An antibody Fv against a pyocin knob domain

The target was a pyocin knob domain-containing protein from Phocaeicola plebeius, possibly just one domain of the full protein. The site on it was made almost entirely of loops, and the binder was an antibody Fv, a heavy and a light variable domain.

The target sequence: MGGLLGINPSWLRWKGVLEIEVDVNTIIEPGIYQILSSHTGNNKPPIFGLLEVYGDEKGANITVQRVTSFTTNTSVQRVKSSANNWTQWE

The starting design: VH: EVQLVQSGPEVKKPGASIKVSCRASGYNFIGYGITWVRQAPGQGLEWMGWILIFERYTNSAQKFQGRVTMTTDTSTSTAYMEVRSLRSDDTAVYYCARDQDEFSGQPSAGYWGQGTLVTVSS VL: DIVMTQSPLSLPVTLGQPASISCRSSRGLVNSNGNSYLNWFQQRPGQSPRRLIHNASNRDSGVPDRFSGSGSRTDFTLKISRVEAEDVGVYYCMQTFKSLPTFGQGTKVEIK

Computed backbone of the complex, before any changes:
Amino acid sequence: MGGLLGINPSWLRWKGVLEIEVDVNTIIEPGIYQILSSHTGNNKPPIFGLLEVYGDEKGANITVQRVTSFTTNTSVQRVKSSANNWTQWE
Amino acid sequence: EVQLVQSGPEVKKPGASIKVSCRASGYNFIGYGITWVRQAPGQGLEWMGWILIFERYTNSAQKFQGRVTMTTDTSTSTAYMEVRSLRSDDTAVYYCARDQDEFSGQPSAGYWGQGTLVTVSS
Amino acid sequence: DIVMTQSPLSLPVTLGQPASISCRSSRGLVNSNGNSYLNWFQQRPGQSPRRLIHNASNRDSGVPDRFSGSGSRTDFTLKISRVEAEDVGVYYCMQTFKSLPTFGQGTKVEIK
Repeated sequence: MGGLLGINPSWLRWKGVLEIEVDVNTIIEPGIYQILSSHTGNNKPPIFGLLEVYGDEKGANITVQRVTSFTTNTSVQRVKSSANNWTQWE
Repeated sequence: EVQLVQSGPEVKKPGASIKVSCRASGYNFIGYGITWVRQAPGQGLEWMGWILIFERYTNSAQKFQGRVTMTTDTSTSTAYMEVRSLRSDDTAVYYCARDQDEFSGQPSAGYWGQGTLVTVSS
Repeated sequence: DIVMTQSPLSLPVTLGQPASISCRSSRGLVNSNGNSYLNWFQQRPGQSPRRLIHNASNRDSGVPDRFSGSGSRTDFTLKISRVEAEDVGVYYCMQTFKSLPTFGQGTKVEIK
């Protein structure tokens, strides 16, 4: 089924499991990642599971990060609304 | 109470394989990772690998990546580690350990099995 | 890989006296939230290892208060304030900051 609301399929690309020491602020390329319970890097979310990254193709202006827990029915998200300015995980 | 009970000691010849079992009880098996550590006679502890069962993630030390396989059987709450192509320097006590107590996914090895002595000799 | 270096490797001590074991990592083990990814283990002769300290300074349940951990970034210390006969064994530090955990070489504590 083609792009019903103009959604770009590249936003659903699997990007892999994050290395545990990576600063999560640096994950701005749109796609789907896994963040492990053992993550040690800066700015890590309070839960672990599936990390979805949305934004413009350049990643320069707006980035949304959403983490959905593998173990509970919970999620958290945050937004980069300008360069290097992230909201809190919630 | 949390328990990890390992299979008994084994003697193997070089070139053979060994599969060590680690049966867990007293907790939700899939909610925690299992770490494998070995200790050669008179030597220190050497981390071998780690399996996060729920997260479906495994990692092992580069020196073992090609001849070590870690698996689980969730129906029996048992973890397995197989070491193939055994050499004499694989003689060691092999331990399983459970991670991720209240420390949220750190592989900190809070609970340990009793160890399994594997002797490789010709 | 993160290299963990312990000193001393052998530590003869007198009963009732303090003991101190150093562990140094090849990189920092503390993240921006202040978590220290450093653990201490004790292995008595003929026994499995037992975790004593997690998060660099937090004593595990059931560990006597004569054991304490301290340190930051790359330099960590395990102290025994007054050594008892049951404290004989080998002590290891271990980092969990990177996905390949690594142990120090071990420090053998014995009564002289």

Nobody measured binding here; every structure and outcome came from a prediction model. Residues are numbered sequentially along each chain, not by an antibody scheme, and binder residues are marked heavy or light.

At the outset, heavy CDR-H2 lay against target V17, Q34, L36 to S38, F48, F70 and T71, while light CDR-L1 and CDR-L3 met target I20, E21, T40, N42 and K44. Each candidate was built on, and compared with, the best design so far, which I'll call the working design.

1. Per the model, heavy Y57→P probably impaired recognition of the target severely. The tyrosine, in CDR-H2, had rested against target V17 and L36, a good match between an aromatic ring and two aliphatic side chains. With proline, the model could not place the binder reliably. Proline removes the ring and restricts the backbone, and either could have been responsible. The starting design stayed.

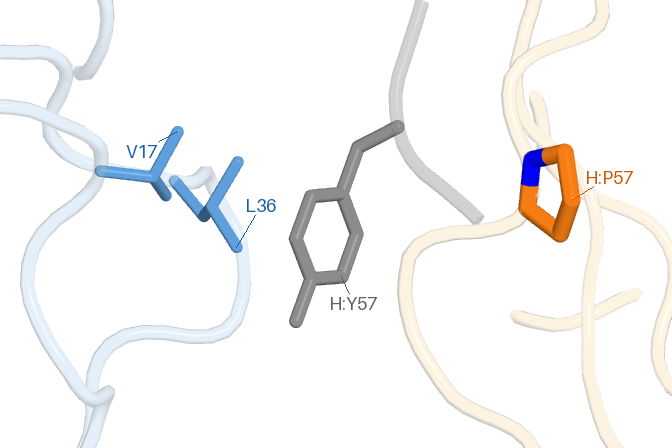
Heavy Y57→P laid onto the earlier pose beside target V17 and L36, with the old side chain in gray, the new one in orange and target residues in blue. Each close-up shows one of several predicted models, with close polar atoms joined by dashes; the description keeps to bonds found in a majority of the models.

2. With light N31→L, the binder was predicted to bind the target far less readily. This CDR-L1 asparagine had made a hydrogen bond to the backbone of target T40. Leucine is similar in size but has no polar group to offer, so that bond was the likely loss. No dependable pose emerged, and the asparagine was kept.

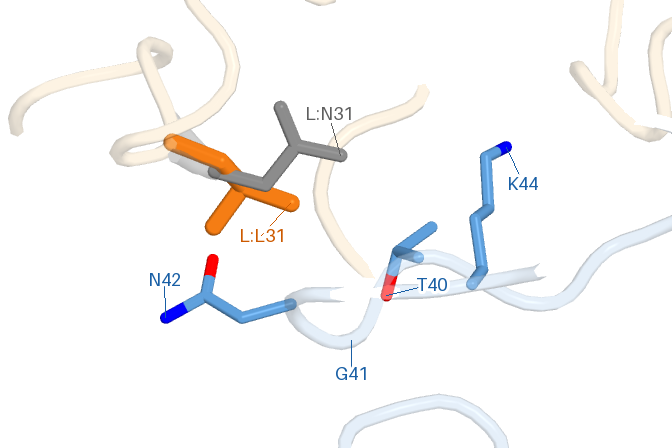
Light N31→L, shown with target T40, G41, N42 and K44.

3. The light S99→L variant was a better predicted binder than the working design. Before and after, this CDR-L3 residue sat against target I20. The partner was the same, but leucine presumably covered the isoleucine with more nonpolar surface than a small, polar serine could. This candidate became the working design.

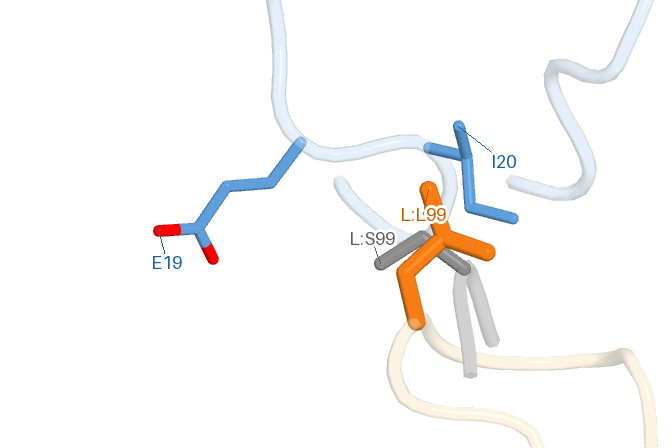
Light S99→L next to target E19 and I20.

4. The computed outcome of light T96→D for engagement of the target was a loss. Threonine and aspartate alike only grazed target I20 and T40 from CDR-L3, so the contacts did not explain it. Perhaps a negative charge was poorly accommodated in this part of the loop. The threonine stayed.

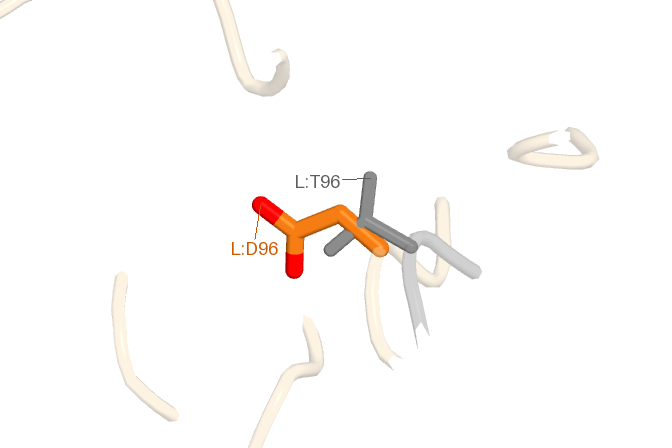
Light T96→D, with no target residue near enough to be drawn.

5. Introducing heavy S104→V gave no real shift in predicted binding. The serine, in CDR-H3, had brushed target S37 and S38, and valine brushed only S37. With so little contact, trading a hydroxyl for a nonpolar branch apparently mattered little. The working design was unchanged.

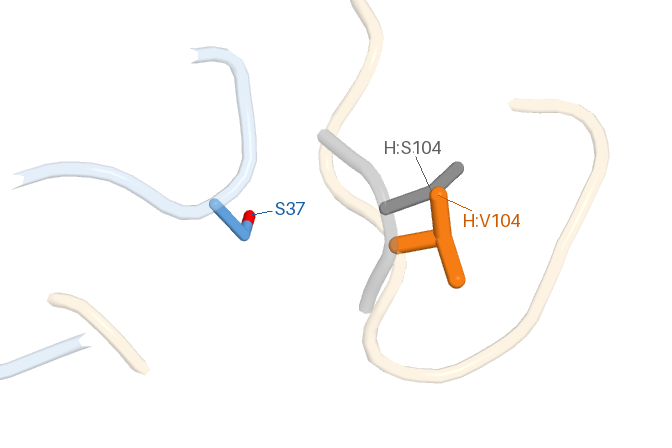
Heavy S104→V near target S37.

6. Honestly, the heavy F54→N mutant looked like a big step backward in the prediction. The phenylalanine had lain against target F70 and T71, giving CDR-H2 an aromatic contact with another aromatic residue. Asparagine, smaller and polar, probably could not supply that surface, and the model settled on no convincing complex. The phenylalanine remained.

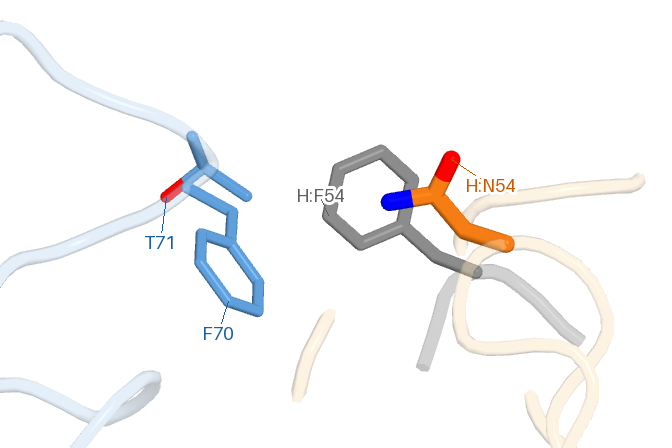
Heavy F54→N laid onto the earlier pose, with target F70 and T71.

7. According to the model, heavy F103→R/light F97→Y probably left recognition of the target intact. In CDR-H3, the phenylalanine had leaned on target F48, whereas arginine only skimmed target S37, F48 and T71. In CDR-L3, tyrosine did what phenylalanine had done, lying against target E21 and T40 and hydrogen bonding to T40 through its own backbone. The pair seemed tolerated, although opposing effects could have cancelled. Neither replacement was carried forward.

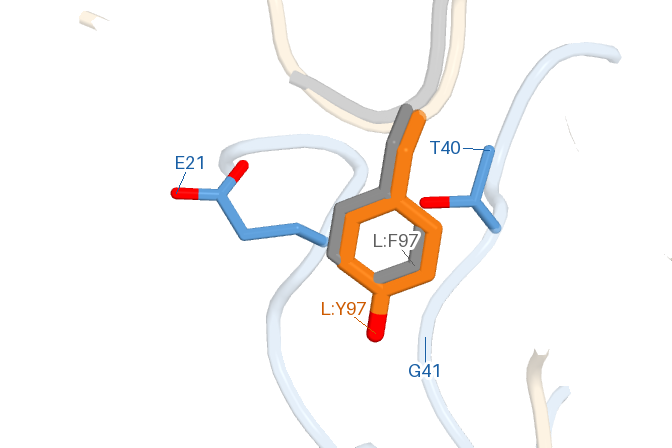
Light F97→Y among target E21, T40 and G41.

8. Given light N31→Y, the binder was expected to bind the target much less readily. As with leucine, there was no trustworthy pose in which to look for the hydrogen bond to the target T40 backbone. Tyrosine can donate such a bond, but from the far end of a bulky ring. Together, the two replacements suggested that this position needed a polar group at asparagine's short reach, so asparagine stayed.

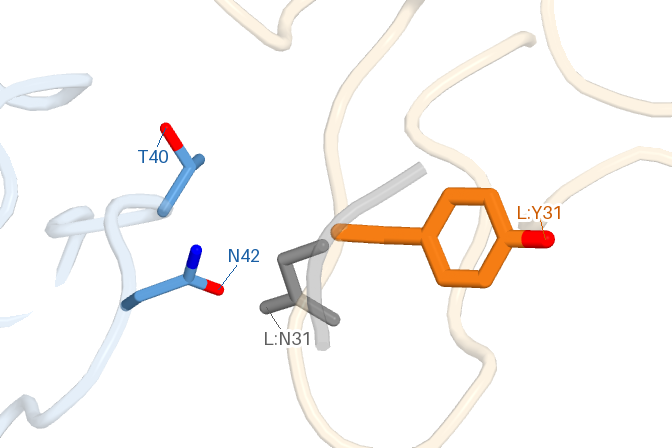
Light N31→Y alongside target T40 and N42.

9. The heavy E55→V variant was a far worse predicted binder than the working design. This CDR-H2 glutamate had been busy. Its side chain hydrogen bonded to both the side chain and backbone of target S37, its backbone bonded to target Q34, and it nestled against target L36, S37 and F48. Valine has neither the length nor the carboxylate, which may be why the model found no reliable arrangement. It was discarded.

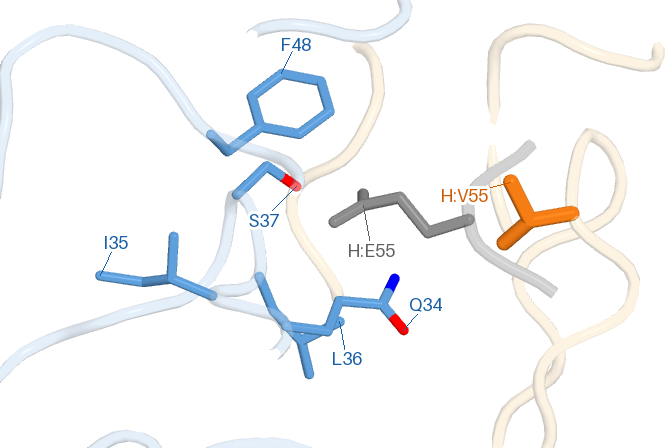
Heavy E55→V laid onto the earlier pose, with target Q34, I35, L36, S37 and F48.

10. For engagement of the target, the modelled outcome of light L100→P was an improvement. Neither residue made lasting contact with the target, so the contacts offered no explanation. One possibility is that proline stiffened CDR-L3 in a shape that suited the neighboring residues that did reach the target. The proline joined light L99 in the working design.

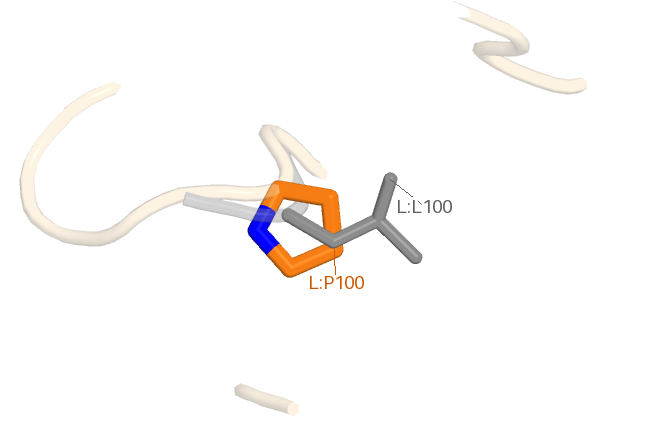
Light L100→P, with no target residue within drawing range.

11. Introducing heavy E55→L brought a steep decline in predicted binding. Leucine reaches farther than valine and might seem a natural partner for target L36 and F48, yet again the binder could not be placed with confidence. What both replacements lacked was the ability to hydrogen bond to target S37, so I would infer that nonpolar contact alone was not enough here. The glutamate was retained.

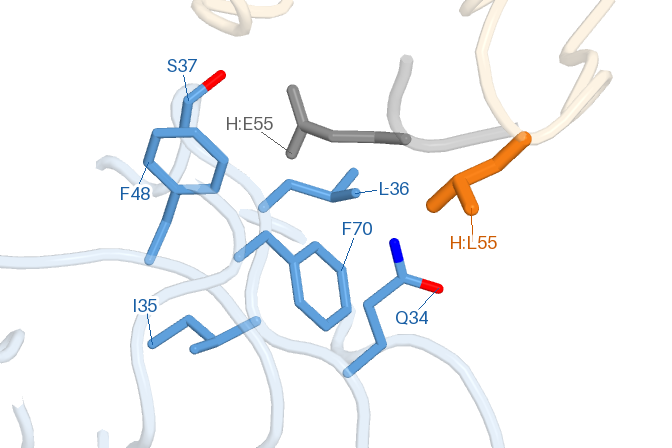
Heavy E55→L laid onto the earlier pose, amid target Q34, I35, L36, S37, F48 and F70.

12. Frankly, the heavy F103→L mutant looked like a wash in the model. The ring had by now been resting on target F48 and T71, and leucine made only glancing contact with those two and target S37. As the earlier candidate carrying arginine had hinted, this aromatic contact seemed dispensable, unlike that of heavy F54. With nothing gained, the phenylalanine stayed.

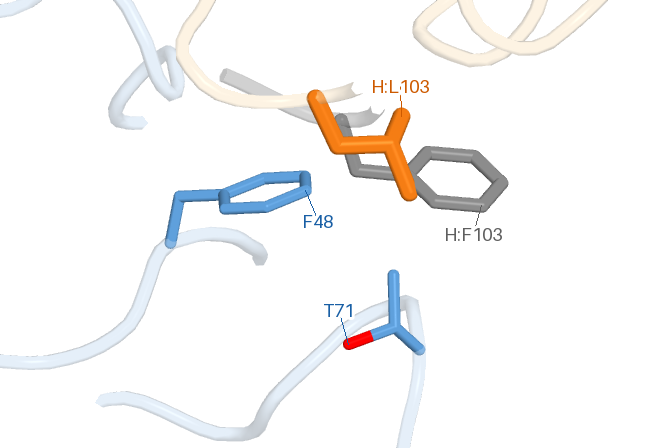
Heavy F103→L facing target F48 and T71.

13. Per the model, light T96→Y probably left recognition of the target as it was. Even this large ring came no more than fleetingly into contact with target I20 and T40. Since the position accepted bulk, the earlier trouble with aspartate looked more like a matter of charge than of space. The replacement was not adopted.

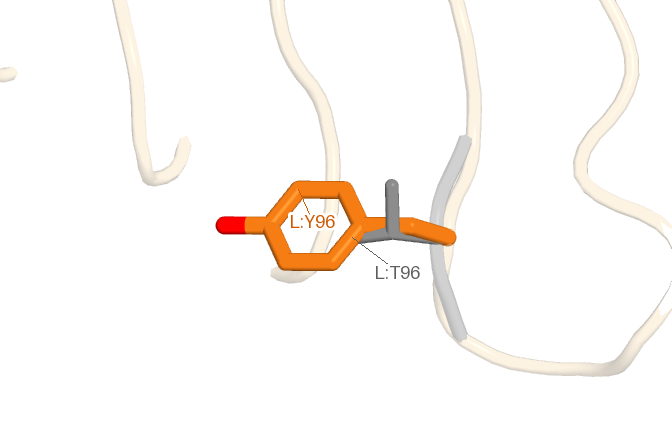
Light T96→Y, with no target residue close enough to show.

14. Carrying light S32→A, the binder was predicted to bind the target about as before. The CDR-L1 serine had sat against target N42 and hydrogen bonded to it through both backbone and side chain. Alanine gave up the side-chain bond but kept the rest, which suggested that the hydroxyl contributed little. The working design did not change.

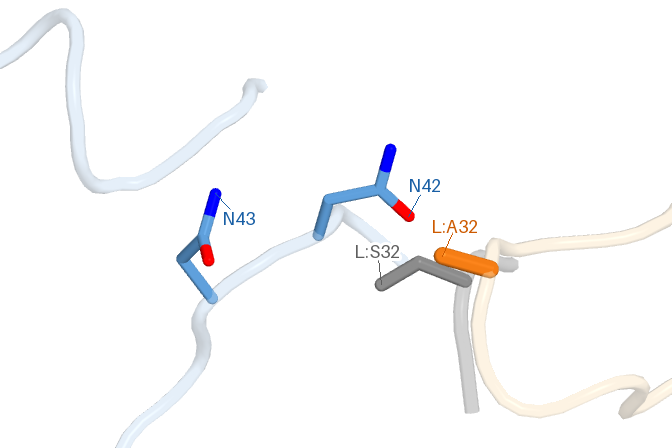
Light S32→A beside target N42 and N43.

15. The light S32→N/N33→L variant was a better predicted binder than the working design. Light N32 kept the backbone bond and close contact with target N42, lost serine's side-chain bond to it, and gained hydrogen bonds to the backbone and side chain of target N43. Light N33 had made no consistent contact, but leucine there settled against target K44, plausibly along the lysine's hydrocarbon stem. Because the replacements came together, neither could be credited alone. Both were kept.

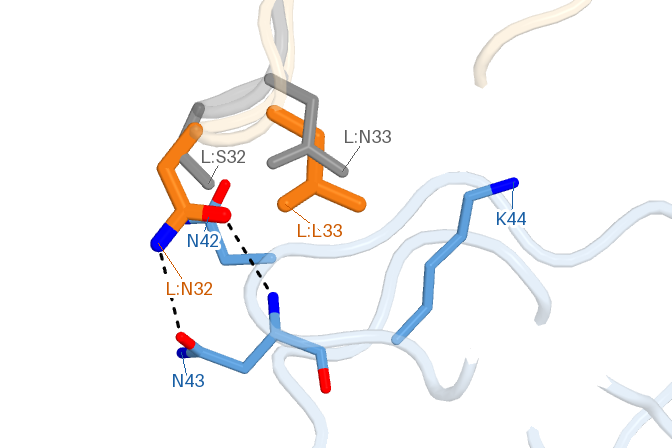
Light S32→N/N33→L with target N42, N43 and K44.

That candidate was the best overall, carrying light S32→N/N33→L/S99→L/L100→P and an unaltered heavy chain. It was predicted to bind far better than the starting design, although confidence in its modelled interface was only moderate.

The final design: VH: EVQLVQSGPEVKKPGASIKVSCRASGYNFIGYGITWVRQAPGQGLEWMGWILIFERYTNSAQKFQGRVTMTTDTSTSTAYMEVRSLRSDDTAVYYCARDQDEFSGQPSAGYWGQGTLVTVSS VL: DIVMTQSPLSLPVTLGQPASISCRSSRGLVNNLGNSYLNWFQQRPGQSPRRLIHNASNRDSGVPDRFSGSGSRTDFTLKISRVEAEDVGVYYCMQTFKLPPTFGQGTKVEIK

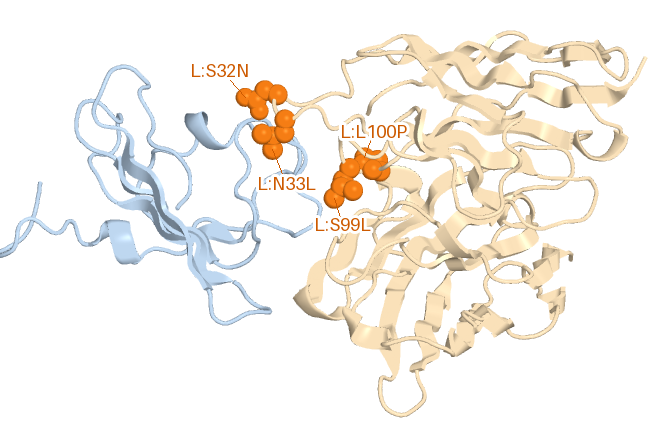
The whole final complex, with the target in pale blue, the binder in pale orange and the side chains that differ from the start as orange spheres.

So what did this target want? The predictions favored aromatic rings at heavy F54, against target F70 and T71, and at heavy Y57, against target V17 and L36. They also favored two well-placed polar side chains, heavy E55 for target S37 and light N31 for the target T40 backbone. Those four positions appeared to carry the interface.

Around them, the predictions favored leucine at light 99 to cover target I20, proline at light 100, and the pairing of light N32 and L33 along target N42 to K44. Heavy 103 and 104 and light 97 seemed forgiving of the few replacements tried. The things to avoid were nonpolar replacements at heavy 55, leucine or a bulky ring at light 31, a small polar residue at heavy 54, proline at heavy 57 and aspartate at light 96.